Interviewer: The starting design is a 66-residue minibinder against a cation:proton antiporter regulatory subunit from Bacillota.

The target: IASYKSTLYNVRDTKSKLENEILDTINKILDYSNRLEIINPLVPVQFTINSNCKYIGQTAAQTKFWQNTGATIVAIKRGEELIISPGPYIEFLEGDILLVVGDQHIYNSIPMFLYENEK

The starting design: SNEELRELENMAINLQFIIDFFKREAAKLPKDDEDSKKIRANIKRLEILLERLRKLIEEFKALIAQ

Co-folded model of the target and the binder:
């Protein structure tokens, strides 16, 4: 039991350290991309999920977010929590701030996807 | 717990998507540029971190199974 609890603590500590290393490495990629000054398709963009979003309560997989927008979600800021690499099965909730990467057409495709009326 | 394992598995799935996206975009960059080389090196670092995450997932599964 003591060995089990010690091992579990070490797994959780390793998870936290991995999350930080992953975020740091992603940020380095984005920073070096900004230095190139040629083409900057790797600049992260933020989109807020508001109450008008038609996909609240649905997941990125269910809505086919990547296929419909061309954007990859790097993180979600939910209140004070930062969910790094959230995966396709986390639900979109009102107030979520999506941190995404993609080429420049995502500035149009994401708002159209999230908020386009049937009209 | 099973929730923690699910979180790790979701993280690994999305990190693979992020790596695949970064690889596609990095392939478009000039090969001789020093910043482009640093970008590619950090993408390889992400692959190493994903491997460590997958090993952590297997360790967690083994711990739960006992």
């Amino acid at each position: 039991i003591a060995s089990y609890k010690s091992t579990l603590y070490n797994v959780r500590d390793t998870k936290s350290k991995l999350e930080n290393e992953i975020l740091d490495t992603i940020n380095k990629i984005l920073d070096y991309s900004n230095r190139l000054e040629i083409i900057n398709p790797l600049v992260p963009v933020q989109f807020t999920i508001n109450s008008n979003c038609k996909y609240i309560g649905q997941t990125a997989a269910q809505t086919k977010f990547w296929q419909n927008t061309g954007a990859t979600i790097v993180a979600i800021k939910r209140g004070e929590e930062l969910i790094i690499s959230p995966g396709p099965y986390i639900e979109f909730l009102e107030g979520d701030i999506l941190l995404v990467v993609g080429d420049q057409h995502i500035y149009n495709s994401i708002p159209m996807f999230l908020y386009e009326n049937e009209k | 717990s099973n929730e923690e394992l699910r979180e790790l598995e979701n993280m690994a799935i999305n990190l693979q998507f992020i790596i695949d996206f970064f690889k596609r975009e990095a392939a478009k960059l000039p090969k001789d540029d020093e910043d482009s080389k640093k970008i590619r090196a950090n993408i390889k670092r992400l692959e190493i971190l994903l491997e460590r995450l997958r090993k952590l997932i297997e360790e967690f599964k083994a711990l739960i199974a006992q």

How does the binder sit?

Designer: Its two helices lie along a helical stretch of the target, where binder Phe22, Leu46 and Leu56 meet nonpolar residues such as target Ile29, Ile26 and Val11. Helix 1 also reaches the target's strands and the loop around Ser85. All structures and binding outcomes here come from computation, and none is measured. Each step modifies the incumbent, the best design so far.

Interviewer: What does I18S do?

Designer: Binder Ile18, in helix 1, rests against target Ile26 and Val74. Serine is expected to make little difference, so the starting design stays. It only grazes target Thr72 and Val74, suggesting that isoleucine's packing is dispensable.

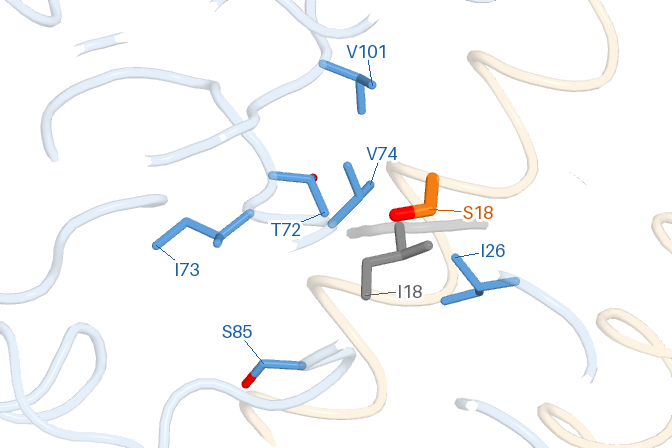
I18S near target Ile26, Thr72 and Val74, with the old side chain gray, the new one orange and target residues blue. Each close-up shows one of several predicted models, with close polar atoms joined by dashes; the text follows the consensus of the predictions, so the two can differ.

Interviewer: And N10G?

Designer: Binder Asn10, in helix 1, skims the target loop from Ser85 to Tyr89. The substitution is expected to help and enters the incumbent. Glycine also makes little contact, but binder Arg6 now meets target Tyr89, and binder Asn14 hydrogen-bonds to the backbone of target Pro86. Removing the side chain may let the helix settle closer.

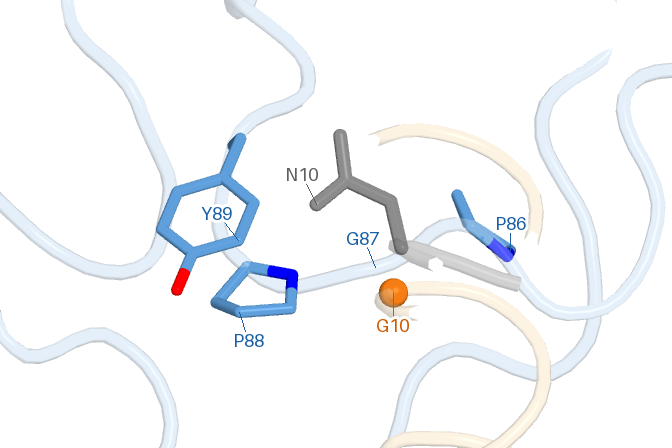
N10G beside target Pro86, Gly87, Pro88 and Tyr89.

Interviewer: What about I18T?

Designer: Binder Ile18 now leans on target Ile26. Threonine is expected to help, and it is carried forward. It hydrogen-bonds to target Thr72, and binder Phe22 gains target Val101, although the contacts gained with Gly10 lapse. Since serine brings no gain, threonine's branch may be what positions the hydroxyl.

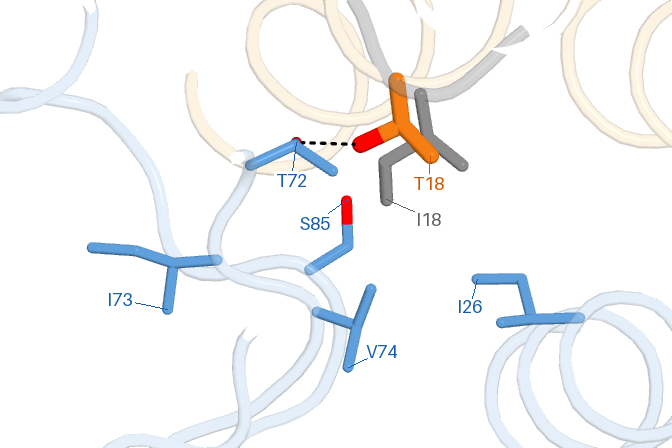
I18T among target Ile26, Thr72 and Val74.

Interviewer: How do E4Y, M11A, D35E and L63F fare together?

Designer: In helix 1, Glu4 forms a salt bridge with target Arg12, and Met11 lies against target Glu19 and Ser85. In helix 2, Asp35 touches target Tyr32, Arg35 and Leu36, and Leu63 meets target Thr7. The set is expected to hurt and is dropped. Binder Phe63 adds target Tyr4, but binder Tyr4 cannot form the salt bridge, Ala11 and Glu35 lose packing, and Thr18 loses its hydrogen bond. No single substitution can be blamed.

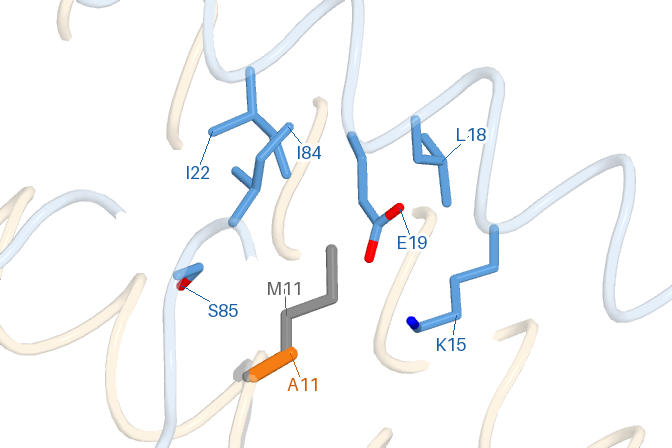
M11A near target Glu19, Ile22 and Ser85.

Interviewer: What happens with E25G?

Designer: Binder Glu25, late in helix 1, touches target Leu42 and sits near the like charge of target Asp103. Glycine is expected to hurt. It removes that repulsion but hardly reaches Leu42, while binder Thr18 loses its bond and Phe22 leaves target Val101. Lost packing or a more flexible helix could outweigh the relief.

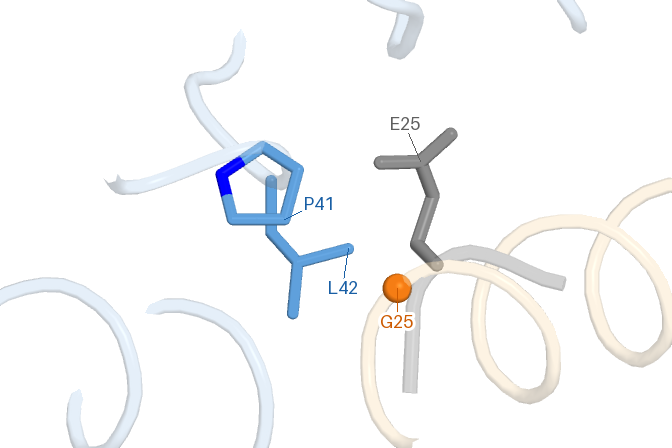
E25G beside target Pro41 and Leu42.

Interviewer: And E59Q?

Designer: Binder Glu59, in helix 2, has no lasting contact with the target. The change is expected to hurt. Glutamine has none either, and although the distant binder Thr18 loses its bond, the local contacts do not explain the result.

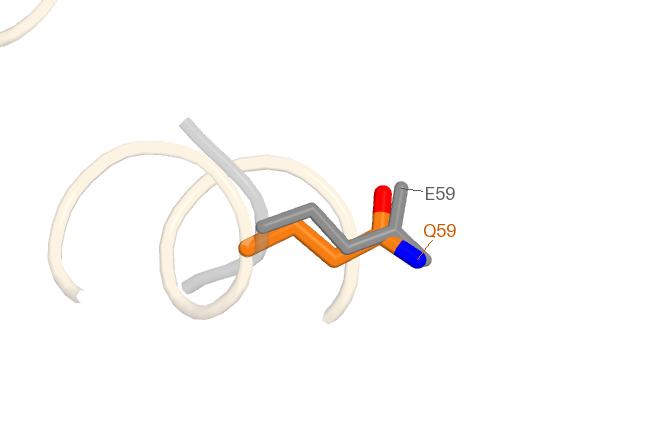
E59Q, with no target residue near enough to draw.

Interviewer: What about M11Y, I13W, I39H and L63Y?

Designer: Binder Met11 touches target Glu19 and Ser85, Ile13 meets target Pro88, Ile39 in helix 2 meets target Tyr32 and Ser33, and Leu63 meets target Thr7. This step is expected to hurt badly. Binder Tyr11 lacks the backbone hydrogen bond to target Ser85, Trp13 only brushes the proline, and Thr18 loses its bond. The larger rings may together disturb the fit.

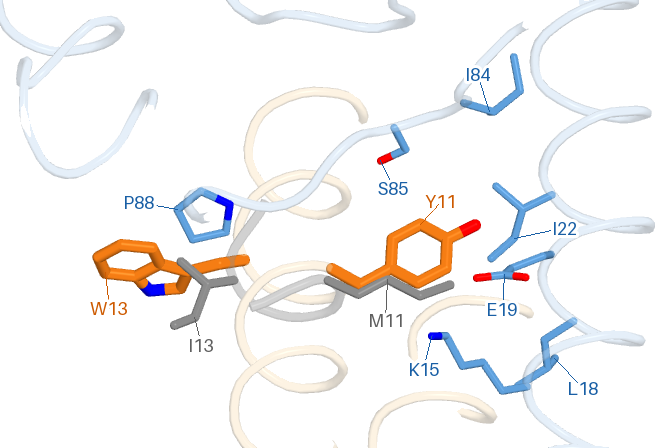
M11Y and I13W near target Glu19, Ser85 and Pro88.

Interviewer: How does L8E do?

Designer: Binder Leu8, in helix 1, lies along target Lys15. Glutamate is expected to hurt a great deal. It still touches the lysine but forms no salt bridge, and binder Thr18 again loses its bond. The site probably suits a nonpolar partner for lysine's hydrocarbon stem.

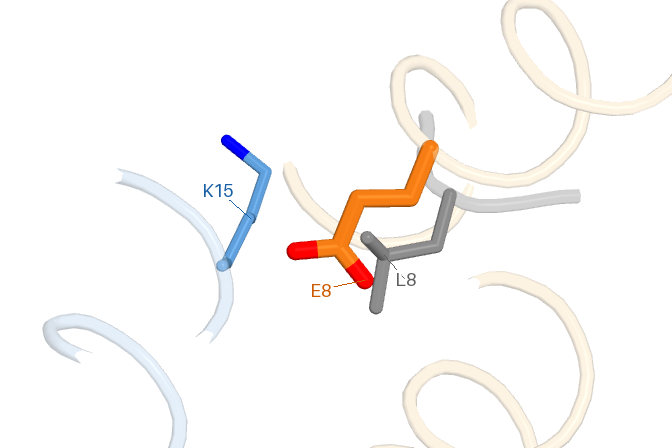
L8E beside target Lys15.

Interviewer: And N14H?

Designer: Binder Asn14, in helix 1, hydrogen-bonds to target Ser85 and the backbone of target Ile73. Replacing it with histidine is expected to hurt severely. Histidine bonds to the backbones of target Ile73 and Pro86, but the Ser85 bonds from binder positions 11 and 14 vanish, as does the bond from Thr18. The compact amide seems to fit this network better.

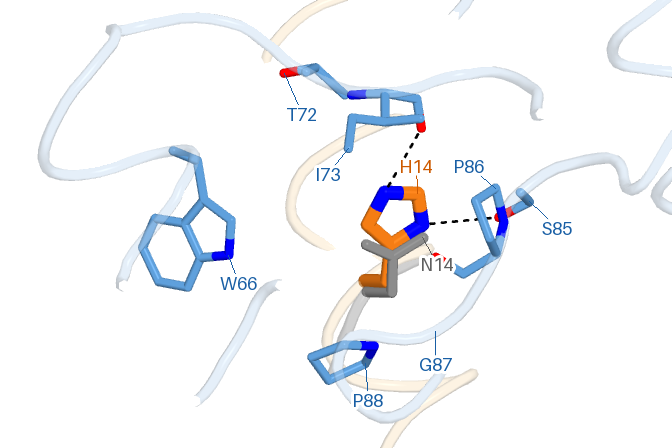
N14H among target Ile73, Ser85 and Pro86.

Interviewer: What does L56E do?

Designer: Binder Leu56, in helix 2, nestles against target Val11, Thr14 and Lys15. The substitution is expected to hurt greatly. Glutamate keeps only Thr14, and placing a charge on this largely nonpolar patch is probably costly.

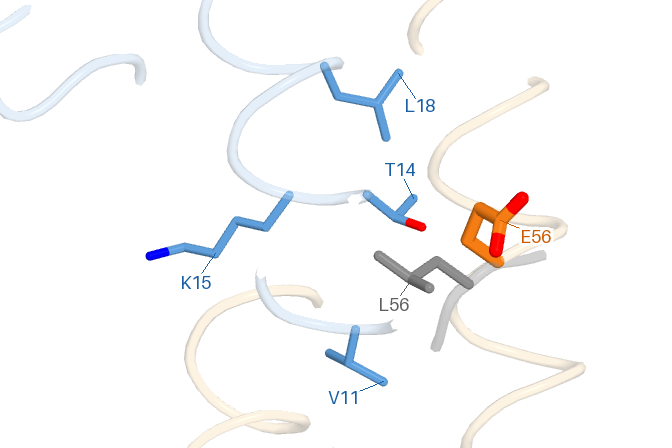
L56E near target Val11, Thr14 and Lys15.

Interviewer: What about G10L, F21N, D33F and D35V?

Designer: Binder Gly10 skims the target's Ser85 loop, while Phe21 in helix 1 covers target Leu42, Thr72, Val101 and Gly102. Asp33, in the binder's loop, touches target Leu36, as does binder Asp35, which also meets target Tyr32 and Arg35. Together they are expected to hurt markedly. Binder Asn21 bonds to target Thr72 but covers less, and binder Met11 and Asn14 lose bonds to target Ser85 and Ile73, respectively. Leucine may crowd the target loop, though its effect is not isolated.

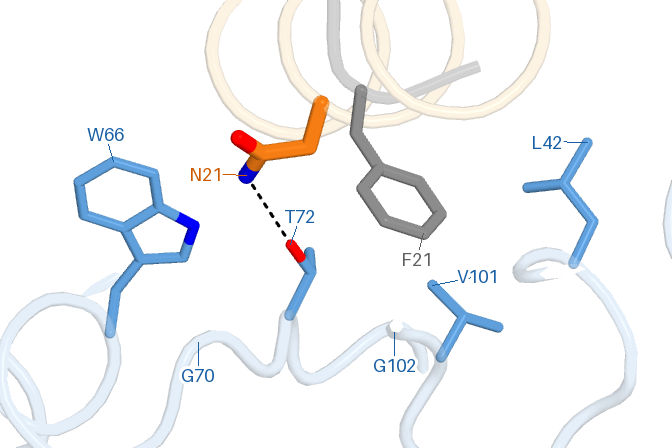
F21N near target Leu42, Thr72 and Val101.

Interviewer: And F21V, E25G, I39V and L49I?

Designer: Binder Phe21 covers that same patch, and Glu25 touches target Leu42 near Asp103. In helix 2, Ile39 meets target Tyr32 and Ser33, and Leu49 meets target Glu21 and Ile22. The combination is expected to help, and all four join the incumbent. Binder Val21 retains target Thr72, while Val39 and Ile49 keep their partners. Binder Lys28 and Leu29 reach target Pro41, and Asn14 regains its bond to target Pro86. Smaller side chains may allow a closer approach. E25G alone is expected to hurt, so it either depends on its companions or is offset by them.

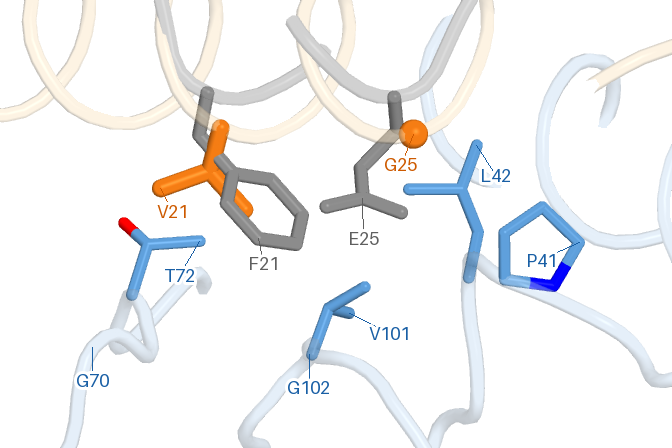
F21V and E25G near target Pro41, Leu42 and Thr72.

Interviewer: How does L53I compare?

Designer: Binder Leu53, in helix 2, contacts target Leu18. Isoleucine is expected to neither help nor hurt, so leucine stays. The contact persists, suggesting that either shape serves.

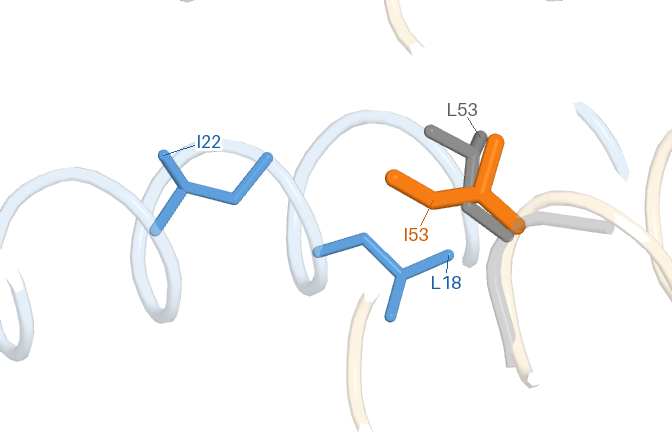
L53I beside target Leu18 and Ile22.

Interviewer: And I13F?

Designer: Binder Ile13 rests on target Pro88. No real change is expected, and the incumbent stands. Phenylalanine meets the same proline, apparently gaining nothing from its size.

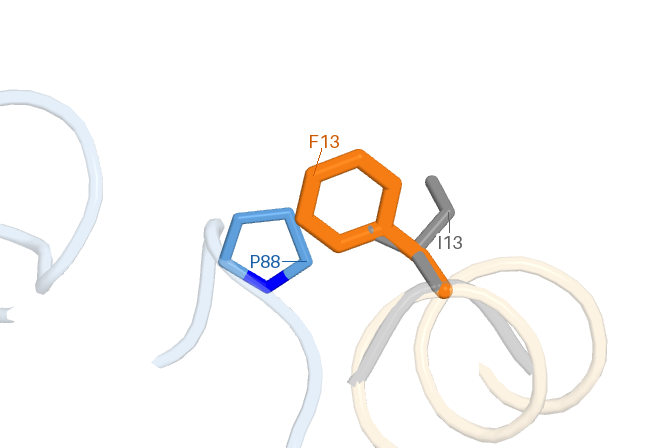
I13F beside target Pro88.

Interviewer: What about R6K, I49L, L53I and L56F?

Designer: Binder Arg6 grazes target Tyr89. Along helix 2, Ile49 meets target Glu21 and Ile22, Leu53 meets target Leu18, and Leu56 meets target Val11, Thr14 and Lys15. The set is expected to be roughly neutral and is not kept. Most contacts survive, though binder Phe56 loses target Lys15. Preserving each position's chemistry probably explains the tolerance.

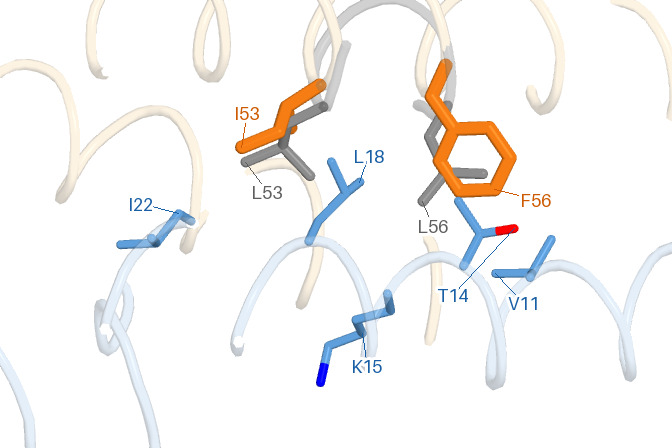
L56F and L53I near target Val11, Thr14 and Leu18.

Interviewer: What does D33V do?

Designer: Asp33, in the binder's loop, touches target Leu36. Valine is expected to leave things about level, so aspartate remains. Valine keeps the contact and binder Pro30 joins it, but extra packing here seems to matter little.

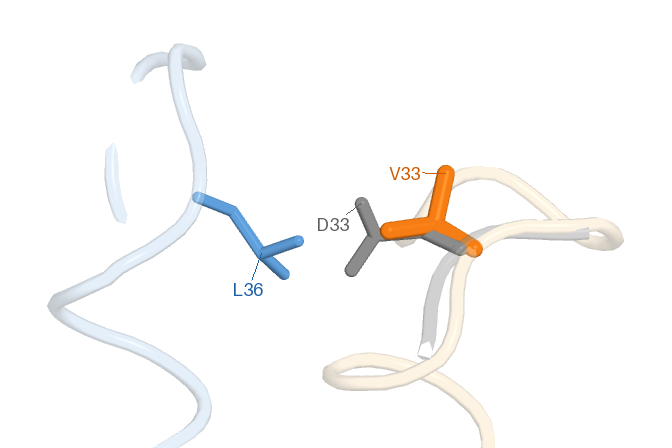
D33V beside target Leu36.

Interviewer: And E4R?

Designer: Binder Glu4 has its salt bridge with target Arg12. Reversing the charge is expected to have little effect, and the incumbent holds. Two positive charges now sit close, so this pairing probably counts for little, perhaps because water screens it.

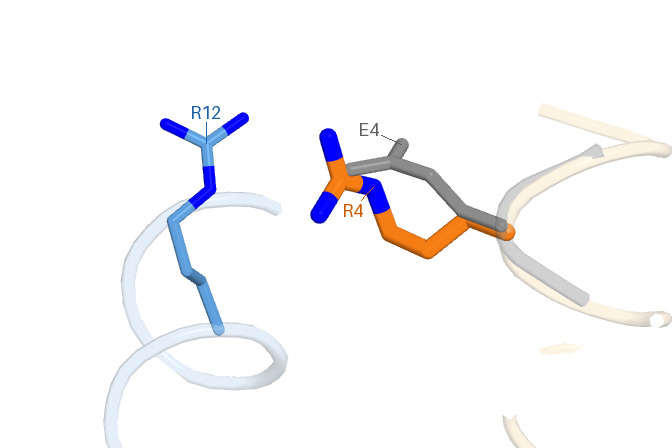
E4R beside target Arg12.

Interviewer: How does T18E fare?

Designer: Binder Thr18 both touches and hydrogen-bonds to target Thr72. This step is expected to hurt. Glutamate lies against target Thr72 and Val74 and bonds to target Ser85 instead. A long, charged side chain may be hard to bury here.

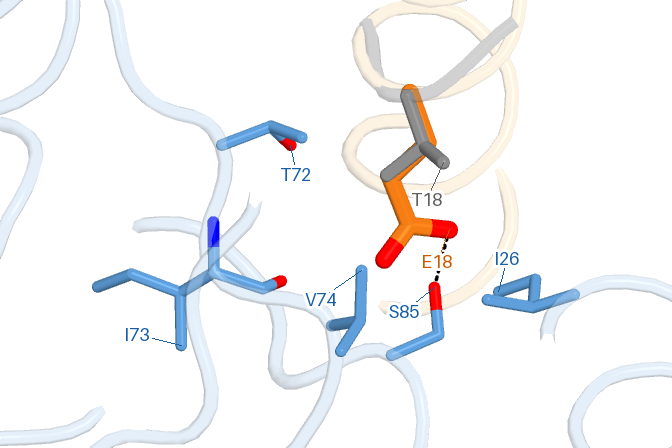
T18E among target Thr72, Val74 and Ser85.

Interviewer: And T18I?

Designer: This replaces the same threonine, bonded to target Thr72, with the starting residue. The reversal is expected to hurt. Isoleucine contacts target Ile26, Thr72 and Val74, but that packing apparently cannot replace the hydrogen bond.

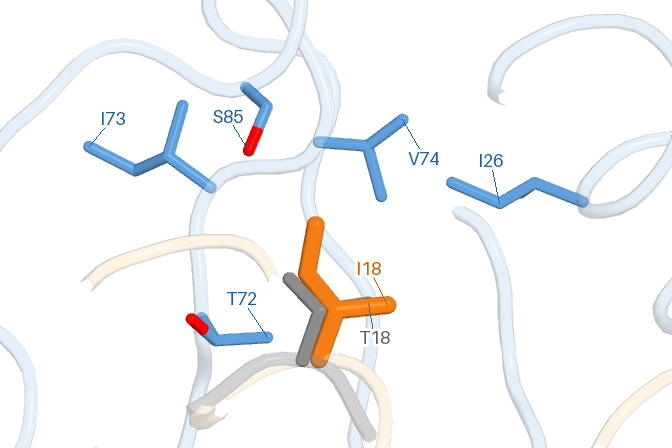
T18I among target Ile26, Thr72 and Val74.

Interviewer: Which design is best overall?

Designer: The incumbent carrying N10G, I18T, F21V, E25G, I39V and L49I. It is predicted to be far better than the start, with a confidently modelled interface.

Its sequence: SNEELRELEGMAINLQFTIDVFKRGAAKLPKDDEDSKKVRANIKRLEIILERLRKLIEEFKALIAQ

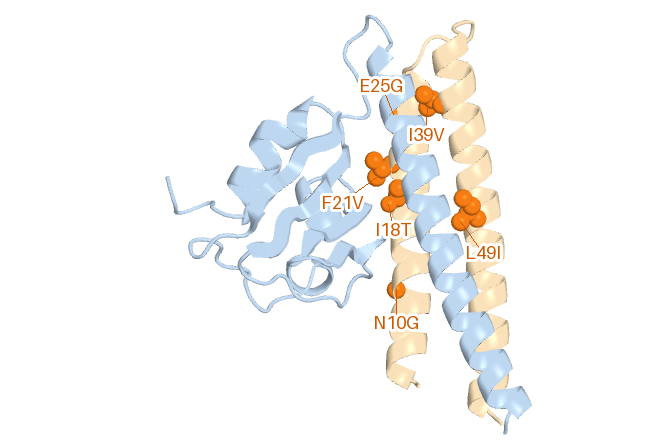
The final complex, with the target pale blue, the binder pale orange and side chains that differ from the start as orange spheres.

Interviewer: What does this target want from a binder?

Designer: Against the target's strands and Ser85 loop, the predictions favor compact binder residues: glycine at 10, asparagine at 14 for its hydrogen-bond network, and threonine at 18 to bond with target Thr72. Along the target's helical stretch, they favor nonpolar side chains at binder positions 8 and 56. Binder Met11, Phe22, Leu46 and Phe60 also line the modelled interface, though none is varied alone. Val21, Gly25, Val39 and Ile49 are favored as a group.

The predictions tolerate similar nonpolar swaps at binder positions 13, 49 and 53, and a change of charge at 4 or 33. They disfavor glutamate at 8, 18 or 56, histidine at 14, glutamine at 59, glycine at 25 on its own, and the combination of bulky rings at 11, 13, 39 and 63.